Client: My target is the [ribosomal protein bS18]-alanine N-acetyltransferase from Cellvibrionales, at a site spanning helices, a strand and loops. The binder is an antibody Fv.

Target sequence: MNLDHVSIRPMSLIDINEVSYIEKIATPYPWRKEQFTDSHKKHTCLIMAIGSSIIGYVIYNTVVDDAEVINIAIHPEYQHNGYGRYLLEYLISILPKSTKRFFLEVRVTNTNAIYLYEDIGFVAICERKNYYCSASKTEDAILMALEL

Starting binder: VH: EVQLQESGPSLVKPSQTLSLTCSVTGDSITYLMWSWIRKFPGNKLEYMGYIDNDGDTNYHPSLKSRISITRDTSKNQHYLQLSSVTTEDTATYYCANGHLDYWGEGTLVTVSA VL: DIVLTQSPATLSVTPGDSVSLSCRASQSVEFDFHWYQQKSHESPRLLIKYRNILNSGIPSRFSGSGSGTDFTLSINSVETEDFGMYFCQQSPNLTFTFGGGTKLEIK

Modelled complex:
């Protein structure tokens, strides 16, 4: 993992076209562009970039003592190089000090992400049937939590 | 390296339509947003509008009735049309990406009888 | 609707001086605030993005600061290649506006 020129910053509305493109190539269950625009208004959205190129993003929310990842992705060409861990650990480091629990969902077949989350300290809480949907298929999710 | 180059006529008569082409080379443009900006005499910059990768456009309110931005992805080109021009449309016209970190060289367009 | 007012309009300095250029917004601006340099016969060049992030390839003598309505571009030890126009720009709701510019010229 090369951290030279890596920056993490708030997502701008200008970023959403590139973020939506990355979403479509990073997951079989991509958000629509409108979901990013809606989250930009409602949630906290961060970009990870190398120079001018977006390589990852995370959308999260905090309510009282809880935080949740609403969406997170790393550009496929940068996956398996530690950038996902870097982004998630950065997010954990900036959560309010009062935060007690941090939640995320992950596709049951995304074994690399599940291993990463377990290595960070997340534990599986439950499964949600048919949580992810596309035009042709569905997939279950695992809800995971980290105690802070 | 992304490179942008404007082309089109340098002289346009009042009431005609100004038409410019932006040609893009380098990185893929399939997920980019492309902008048009102009600089008036006196060094005033005006953002004119953009077209995004879905073909959606957004225009400066003062230009909305006269401007059209379109694209041809097969040629990696974006187009500006500004109708019913007057001498007040004399400016250097630039194309740029959505973040305005890559700019073309600019082309001076003079509107004169 | 956000007006960006740059001051001073012209700043005359000697190479080696440290300077600050001001940009004031008519309303509070979020994170989408940027600084550009434009030299004679050249296109604008992005210097600082998102208030204080140095663009790739820009010398570290440039820095940005500020929040809300008051923003500053600082140049530590001006070099001869730094003379030209400087513009601020905001775009938080995809409504892109530029300031009127500050001309940095040799004294």
């Amino acid at each position: 993992m090369n951290l030279d020129h890596v920056s993490i910053r708030p997502m701008s509305l200008i970023d959403i076209n590139e973020v939506s493109y990355i979403e479509k190539i990073a997951t079989p269950y991509p958000w629509r562009k409108e979901q990013f625009t809606d989250s930009h208004k409602k949630h906290t959205c961060l970009i990870m970039a190398i120079g001018s190129s977006i390589i990852g993003y995370v959308i999260y929310n905090t309510v009282v003592d809880d935080a949740e990842v609403i969406n997170i992705a790393i550009h496929p060409e940068y996956q398996h190089n530690g950038y996902g861990r870097y982004l998630l650990e950065y997010l954990i480091s900036i959560l309010p000090k009062s935060t007690k629990r941090f939640f995320l969902e992950v596709r049951v077949t995304n074994t690399n992400a599940i291993y990463l989350y377990e290595d960070i300290g997340f534990v599986a809480i439950c499964e949600r049937k048919n949580y992810y949907c596309s035009a042709s298929k569905t997939e279950d999710a695992i809800l995971m939590a980290l105690e802070l | 390296e992304v490179q942008l180059q404007e082309s089109g006529p340098s002289l346009v008569k009042p009431s005609q339509t100004l038409s410019l082409t932006c040609s893009v080379t380098g990185d893929s443009i399939t997920y980019l947003m492309w902008s048009w900006i102009r600089k008036f005499p006196g060094n005033k910059l005006e953002y004119m509008g953009y077209i995004d990768n879905d073909g959606d456009t957004n225009y400066h309110p003062s230009l909305k009735s006269r401007i059209s931005i379109t694209r041809d992805t097969s040629k990696n080109q974006h187009y500006l049309q500004l109708s019913s021009v007057t001498t007040e449309d004399t400016a250097t016209y630039y194309c740029a990406n959505g973040h305005l970190d890559y700019w073309g060289e600019g082309t001076l367009v003079t509107v004169s009888a | 609707d956000i007006v960006l007012t740059q001051s001073p309009a012209t700043l005359s300095v000697t190479p080696g001086d440290s300077v600050s250029l001001s940009c004031r917004a008519s309303q509070s601006v979020e994170f989408d605030f940027h600084w550009y340099q434009q030299k004679s016969h050249e296109s604008p060049r992005l210097l600082i993005k998102y208030r204080n992030i140095l663009n790739s390839g820009i010398p570290s003598r440039f820095s940005g600061s500020g929040s809300g309505t008051d923003f500053t571009l600082s140049i530590n030890s001006v070099e001869t290649e730094d003379f030209g126009m400087y513009f601020c720009q905001q775009s938080p709701n995809l409504t892109f506006t530029f300031g009127g510019g500050t001309k940095l010229e040799i004294k």

Consultant: Numbering runs sequentially along each chain. All structures and binding effects here are computed, and would need confirming by experiment. The template means the best design so far.

Client: Is heavy-chain p.Leu32Phe favourable or unfavourable for binding?

Consultant: Unfavourable, by prediction. In CDR-H1, Leu32 has no lasting target contact, while phenylalanine rests against target Glu18, and heavy-chain Asn53 gains a hydrogen bond to the target's Asn17 backbone. These gains don't explain the decline.

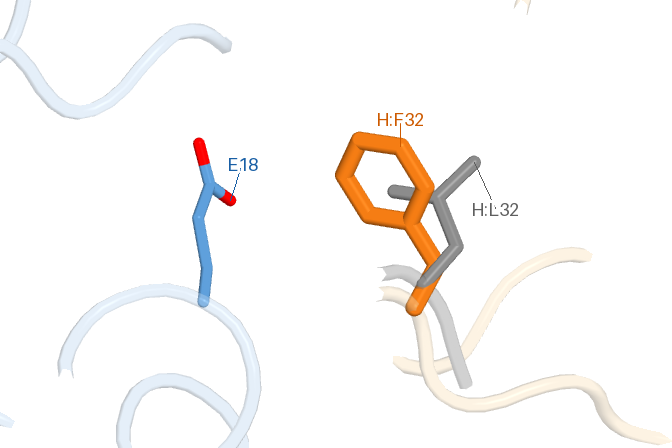
Heavy-chain p.Leu32Phe beside target Glu18, with the old side chain gray, the new one orange and the target's residues blue. In every panel, a dashed line is a polar contact in that particular model; the text goes by what most predictions agree on, which may be fewer bonds.

Client: A colleague wonders how heavy-chain p.Met33Asn with p.Asp101Leu compares with the template. Your opinion?

Consultant: It is predicted to bind far more poorly. In CDR-H1, Met33 only grazes target Ile14 and Asn17; asparagine packs against both and hydrogen-bonds to the latter. But leucine in CDR-H3 cannot keep Asp101's hydrogen bond to target Ser52. Either change could be responsible.

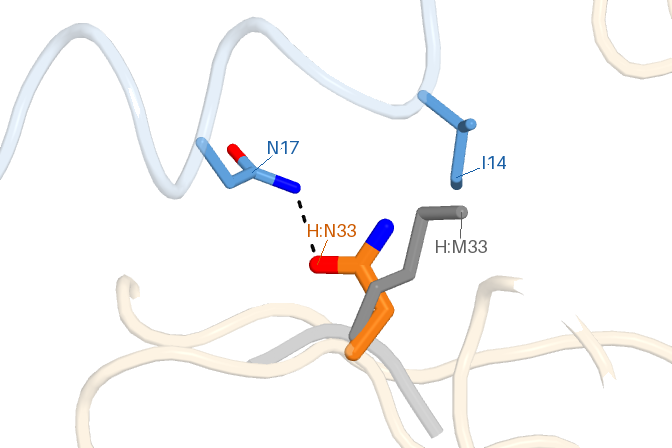
Heavy-chain p.Met33Asn with target Ile14 and Asn17.

Client: Does light-chain p.Tyr50Gly with p.Leu94Ile bind more tightly than the template?

Consultant: No, far less tightly in the model, with no reliable placement on the target. Glycine removes the CDR-L2 ring lying against target Arg9, while isoleucine reshapes the CDR-L3 side chain touching target Leu13 and Ile14. Losing the ring is chemically more drastic, but the effects aren't separated.

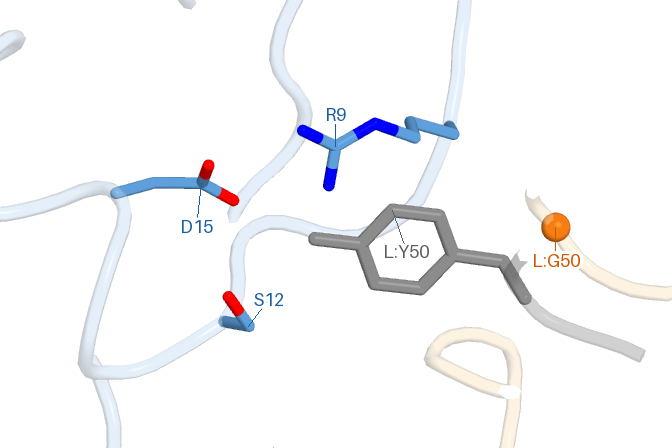
Light-chain p.Tyr50Gly with target Arg9, Ser12 and Asp15.

Client: With heavy-chain p.Asp52Asn, is binding tightened or loosened?

Consultant: Loosened, by the look of the prediction. Asp52 in CDR-H2 forms a salt bridge with target Lys33, whereas asparagine merely brushes that lysine and target Asn17. Their shapes are similar, so the lost charge is the likely cause.

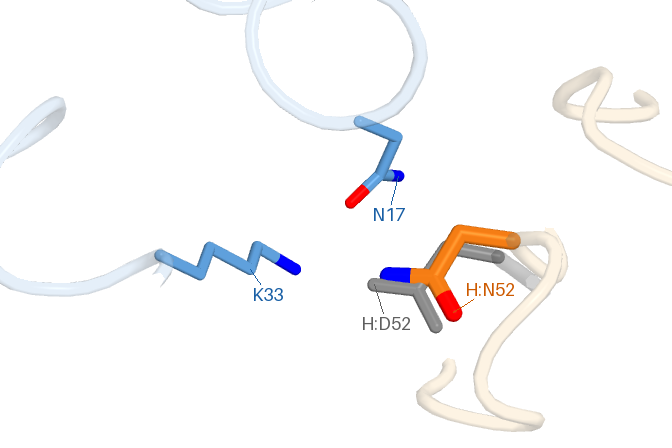
Heavy-chain p.Asp52Asn with target Asn17 and Lys33.

Client: After light-chain p.Tyr50Phe, how well does the antibody bind?

Consultant: Better than before, by prediction, so this becomes the template. The CDR-L2 ring keeps its contact with target Arg9 and now meets target Ser12 too. Shedding the hydroxyl may let it settle more snugly.

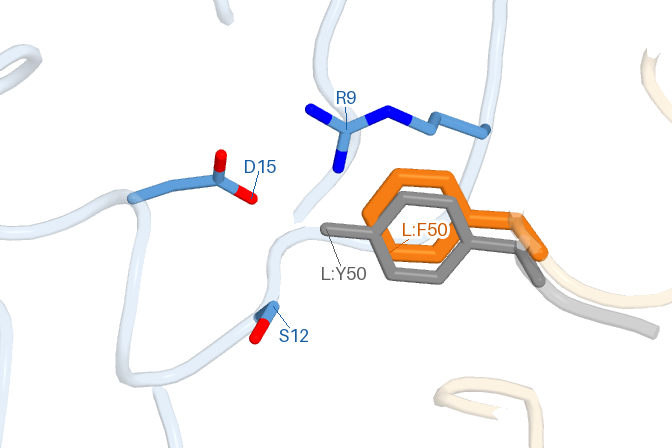
Light-chain p.Tyr50Phe with target Arg9, Ser12 and Asp15.

Client: If it carried heavy-chain p.Leu32Phe and light-chain p.Phe31Thr, would binding get stronger?

Consultant: Yes, it is expected to, and both changes join the template. Heavy-chain Leu32, by now touching target Asn17, Glu18 and Tyr21, gives way to a ring touching only Glu18. In CDR-L1, the smaller threonine preserves contact with target Pro10. Hydrogen bonds appear from heavy-chain Asn53 to target Asn17 and heavy-chain Tyr102 to target Ser52, while light-chain Lys49 loses its bond to the target's Gly51 backbone.

The heavy-chain change alone fares worse on the starting design, so the benefit may come from threonine, the pairing or the altered template.

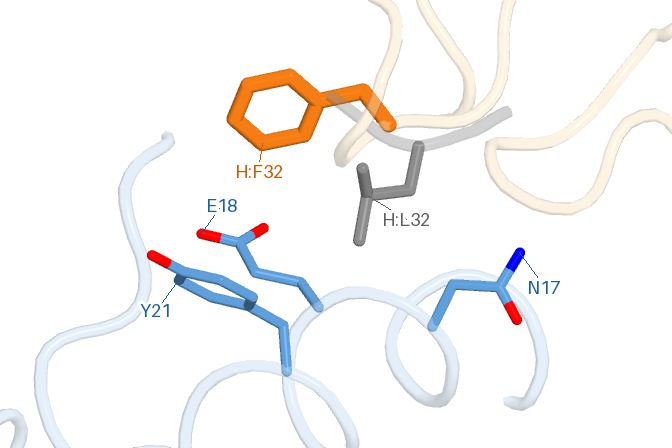
Heavy-chain p.Leu32Phe with target Asn17, Glu18 and Tyr21.

Client: Is heavy-chain p.His99Tyr with light-chain p.Leu94Val favourable or unfavourable?

Consultant: Strongly unfavourable in the prediction, which finds no dependable bound arrangement. His99 in CDR-H3 lies against target Ile14 and hydrogen-bonds to target Asp15. Tyrosine may be too bulky there, and valine in CDR-L3 too short for target Leu13 and Ile14; this step cannot distinguish them.

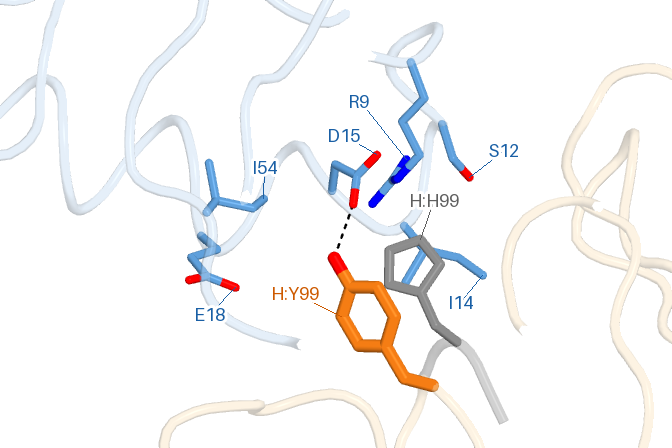
Heavy-chain p.His99Tyr with nearby target residues, including Ile14 and Asp15.

Client: My colleague asks whether light-chain p.Asp32Glu with p.Phe50Tyr binds better or worse than the template. Your view?

Consultant: Far worse, as modelled. Glutamate in CDR-L1 keeps aspartate's hydrogen bond to target Ser12 and adds packing there, but the restored tyrosine lacks phenylalanine's contact with target Pro10. Heavy-chain Asp52 and Tyr102 lose hydrogen bonds to target Asn17 and Ser52, respectively. New contacts elsewhere apparently don't compensate.

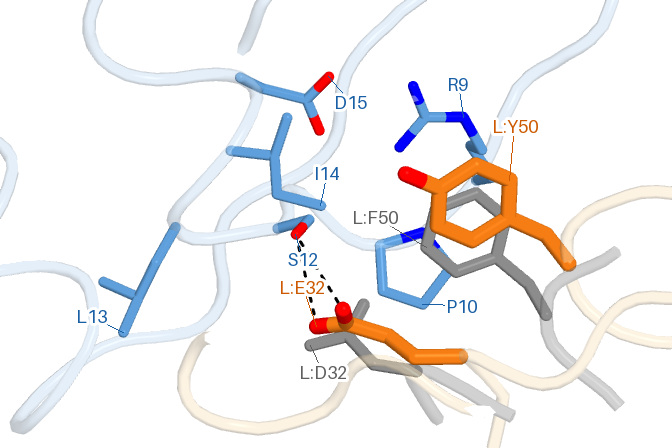
Light-chain p.Phe50Tyr and p.Asp32Glu with target residues including Arg9, Pro10 and Ser12.

Client: Does heavy-chain p.Asp101Glu with light-chain p.Ile53Met bind more tightly than the template?

Consultant: No, less tightly, by prediction. The longer CDR-H3 acid turns a faint contact with target Ser52 into a hydrogen bond, and methionine in CDR-L2 meets target Arg9 as isoleucine does. However, light-chain Thr31 leaves target Pro10, and hydrogen bonds vanish from light-chain Asp32 to target Ser12 and heavy-chain Asp52 to target Asn17. Those losses may outweigh the gains.

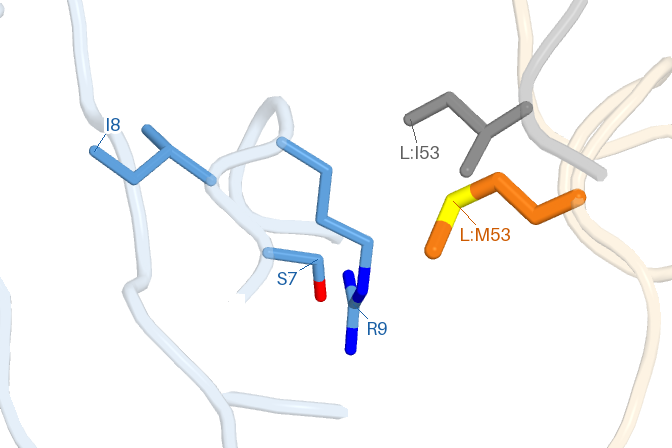
Light-chain p.Ile53Met with target Ser7, Ile8 and Arg9.

Client: With heavy-chain p.Asp52Leu and light-chain p.Phe50Met, is binding tightened or loosened?

Consultant: Greatly loosened in the model, and no trustworthy complex emerges. Leucine cannot supply Asp52's hydrogen bond to target Asn17, and methionine replaces the ring covering target Arg9, Pro10 and Ser12. Both could contribute.

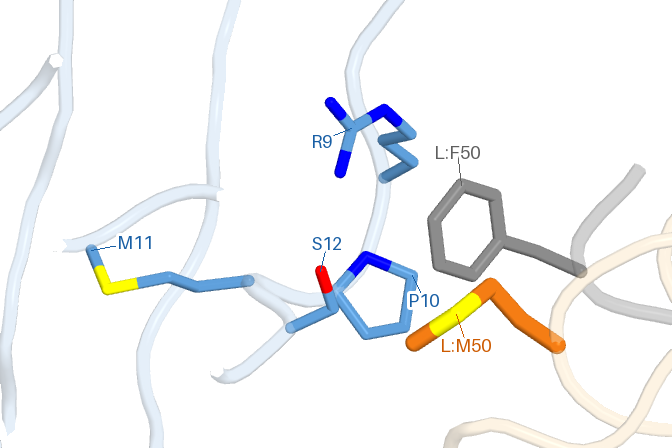
Light-chain p.Phe50Met with target Arg9, Pro10, Met11 and Ser12.

Client: After light-chain p.Lys49Asn and p.Ser56Gln, how well does it bind?

Consultant: Less well than before, the prediction suggests. Framework Lys49 skims target Gly51, while the shorter asparagine makes no lasting contact. In CDR-L2, glutamine just reaches target Ile50 and Gly51, where serine has no steady partner. The cost may lie in the heavy chain, where Met33 leaves target Ile14, and Asp52 and Tyr102 lose their hydrogen bonds.

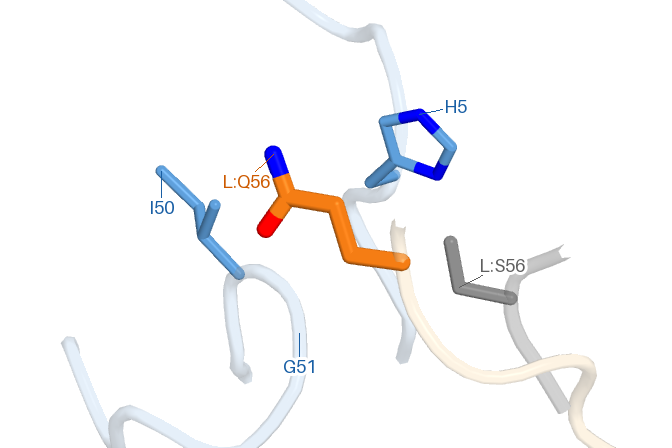
Light-chain p.Ser56Gln with target His5, Ile50 and Gly51.

Client: If it carried light-chain p.Asp32Glu alone, would binding get stronger?

Consultant: No, it is predicted to weaken. Glutamate touches target Ser12 without aspartate's hydrogen bond, and heavy-chain Asp52 and Tyr102 again lose theirs. Since the Ser12 bond survives in the earlier paired step, the extra length may be disturbing the wider fit.

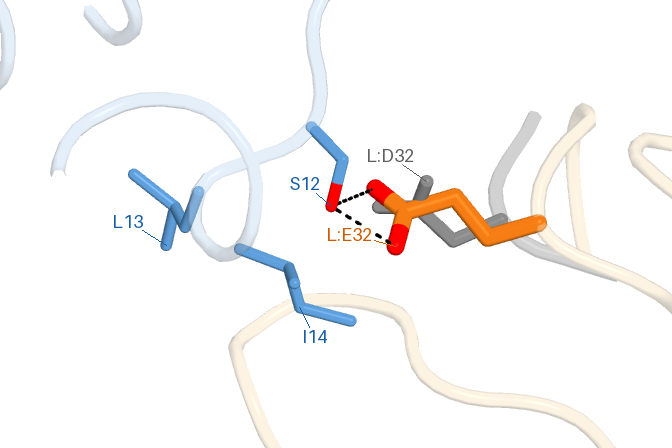
Light-chain p.Asp32Glu with target Ser12, Leu13 and Ile14.

Client: Is light-chain p.Asn93Ser with p.Phe96Asp favourable or unfavourable?

Consultant: Very unfavourable, as computed, leaving the binder's position uncertain. In CDR-L3, Asn93 hardly meets target Leu13, whereas Phe96 presses against target Ile14. A charge beside that hydrophobic side chain is plausibly costly, though this step doesn't isolate it.

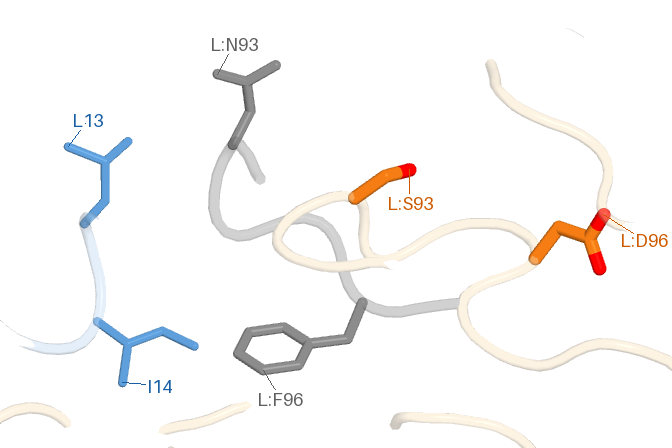
Light-chain p.Phe96Asp and p.Asn93Ser, overlaid on the template's pose, with target Leu13 and Ile14.

Client: My colleague also asks how heavy-chain p.Asn53Glu compares with the template. What do you think?

Consultant: Predicted binding is far poorer. In CDR-H2, glutamate still touches target Asn17 but loses asparagine's hydrogen bond. An amide can donate such a bond and a carboxylate cannot, which may explain it, along with the added length and charge.

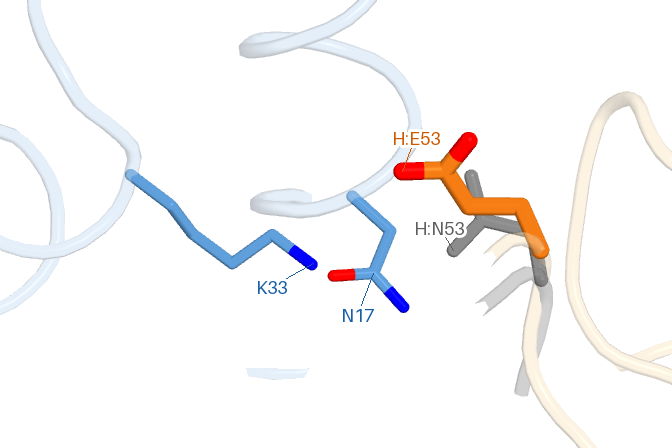
Heavy-chain p.Asn53Glu with target Asn17 and Lys33.

Client: Does light-chain p.Phe50Met alone bind more tightly than the template?

Consultant: No, much less tightly in the model. Methionine keeps contact with target Pro10 but loses target Arg9 and Ser12, and heavy-chain Asp52 and Asn53 stop hydrogen-bonding to target Asn17. A flexible hydrophobic chain seems a poor substitute for the flat ring.

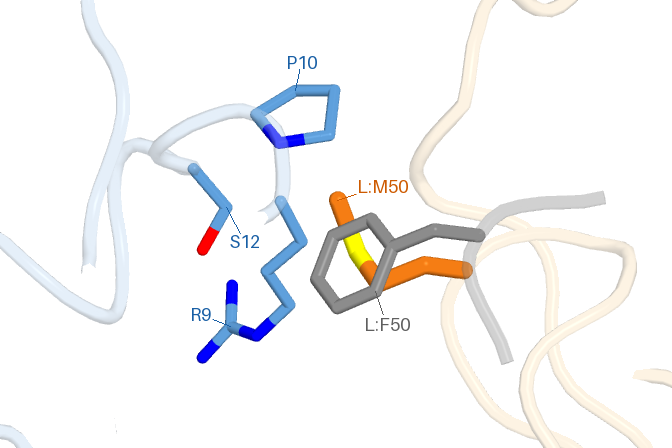
Light-chain p.Phe50Met with target Arg9, Pro10 and Ser12.

Client: Which design comes out best?

Consultant: The one carrying heavy-chain p.Leu32Phe with light-chain p.Phe31Thr and p.Tyr50Phe. It is predicted to bind better than the starting design, with a confidently modelled interface.

Final binder: VH: EVQLQESGPSLVKPSQTLSLTCSVTGDSITYFMWSWIRKFPGNKLEYMGYIDNDGDTNYHPSLKSRISITRDTSKNQHYLQLSSVTTEDTATYYCANGHLDYWGEGTLVTVSA VL: DIVLTQSPATLSVTPGDSVSLSCRASQSVETDFHWYQQKSHESPRLLIKFRNILNSGIPSRFSGSGSGTDFTLSINSVETEDFGMYFCQQSPNLTFTFGGGTKLEIK

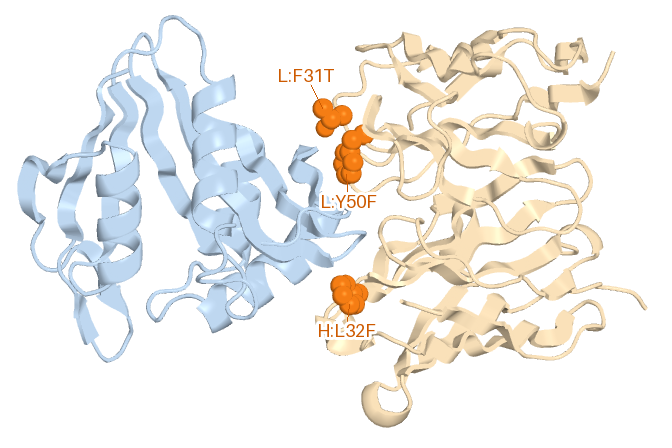
The final complex, with the target pale blue, the binder pale orange and side chains differing from the start as orange spheres.

Client: What does this target want from a binder?

Consultant: The predictions favour phenylalanine at light-chain 50, against target Arg9, Pro10 and Ser12, and the short aspartate at light-chain 32, bonding to that serine. Near target Asn17 and Lys33, they favour heavy-chain Asp52 and Asn53, with heavy-chain Asp54 supplying a salt bridge. Heavy-chain Phe32 and light-chain Thr31 are supported as a pair.

Heavy-chain Met33 and His99 and light-chain Leu94 and Phe96 form a largely hydrophobic surround for target Ile14, and heavy-chain Tyr102 bonds to target Ser52, though their individual contributions aren't isolated.

The predictions discourage tyrosine or methionine at light-chain 50, lengthening light-chain Asp32, neutralising heavy-chain Asp52 and putting glutamate at heavy-chain 53. More tentatively, they argue against disturbing the residues around target Ile14. Judge each change across the whole interface, since a new local contact often accompanies weaker predicted binding.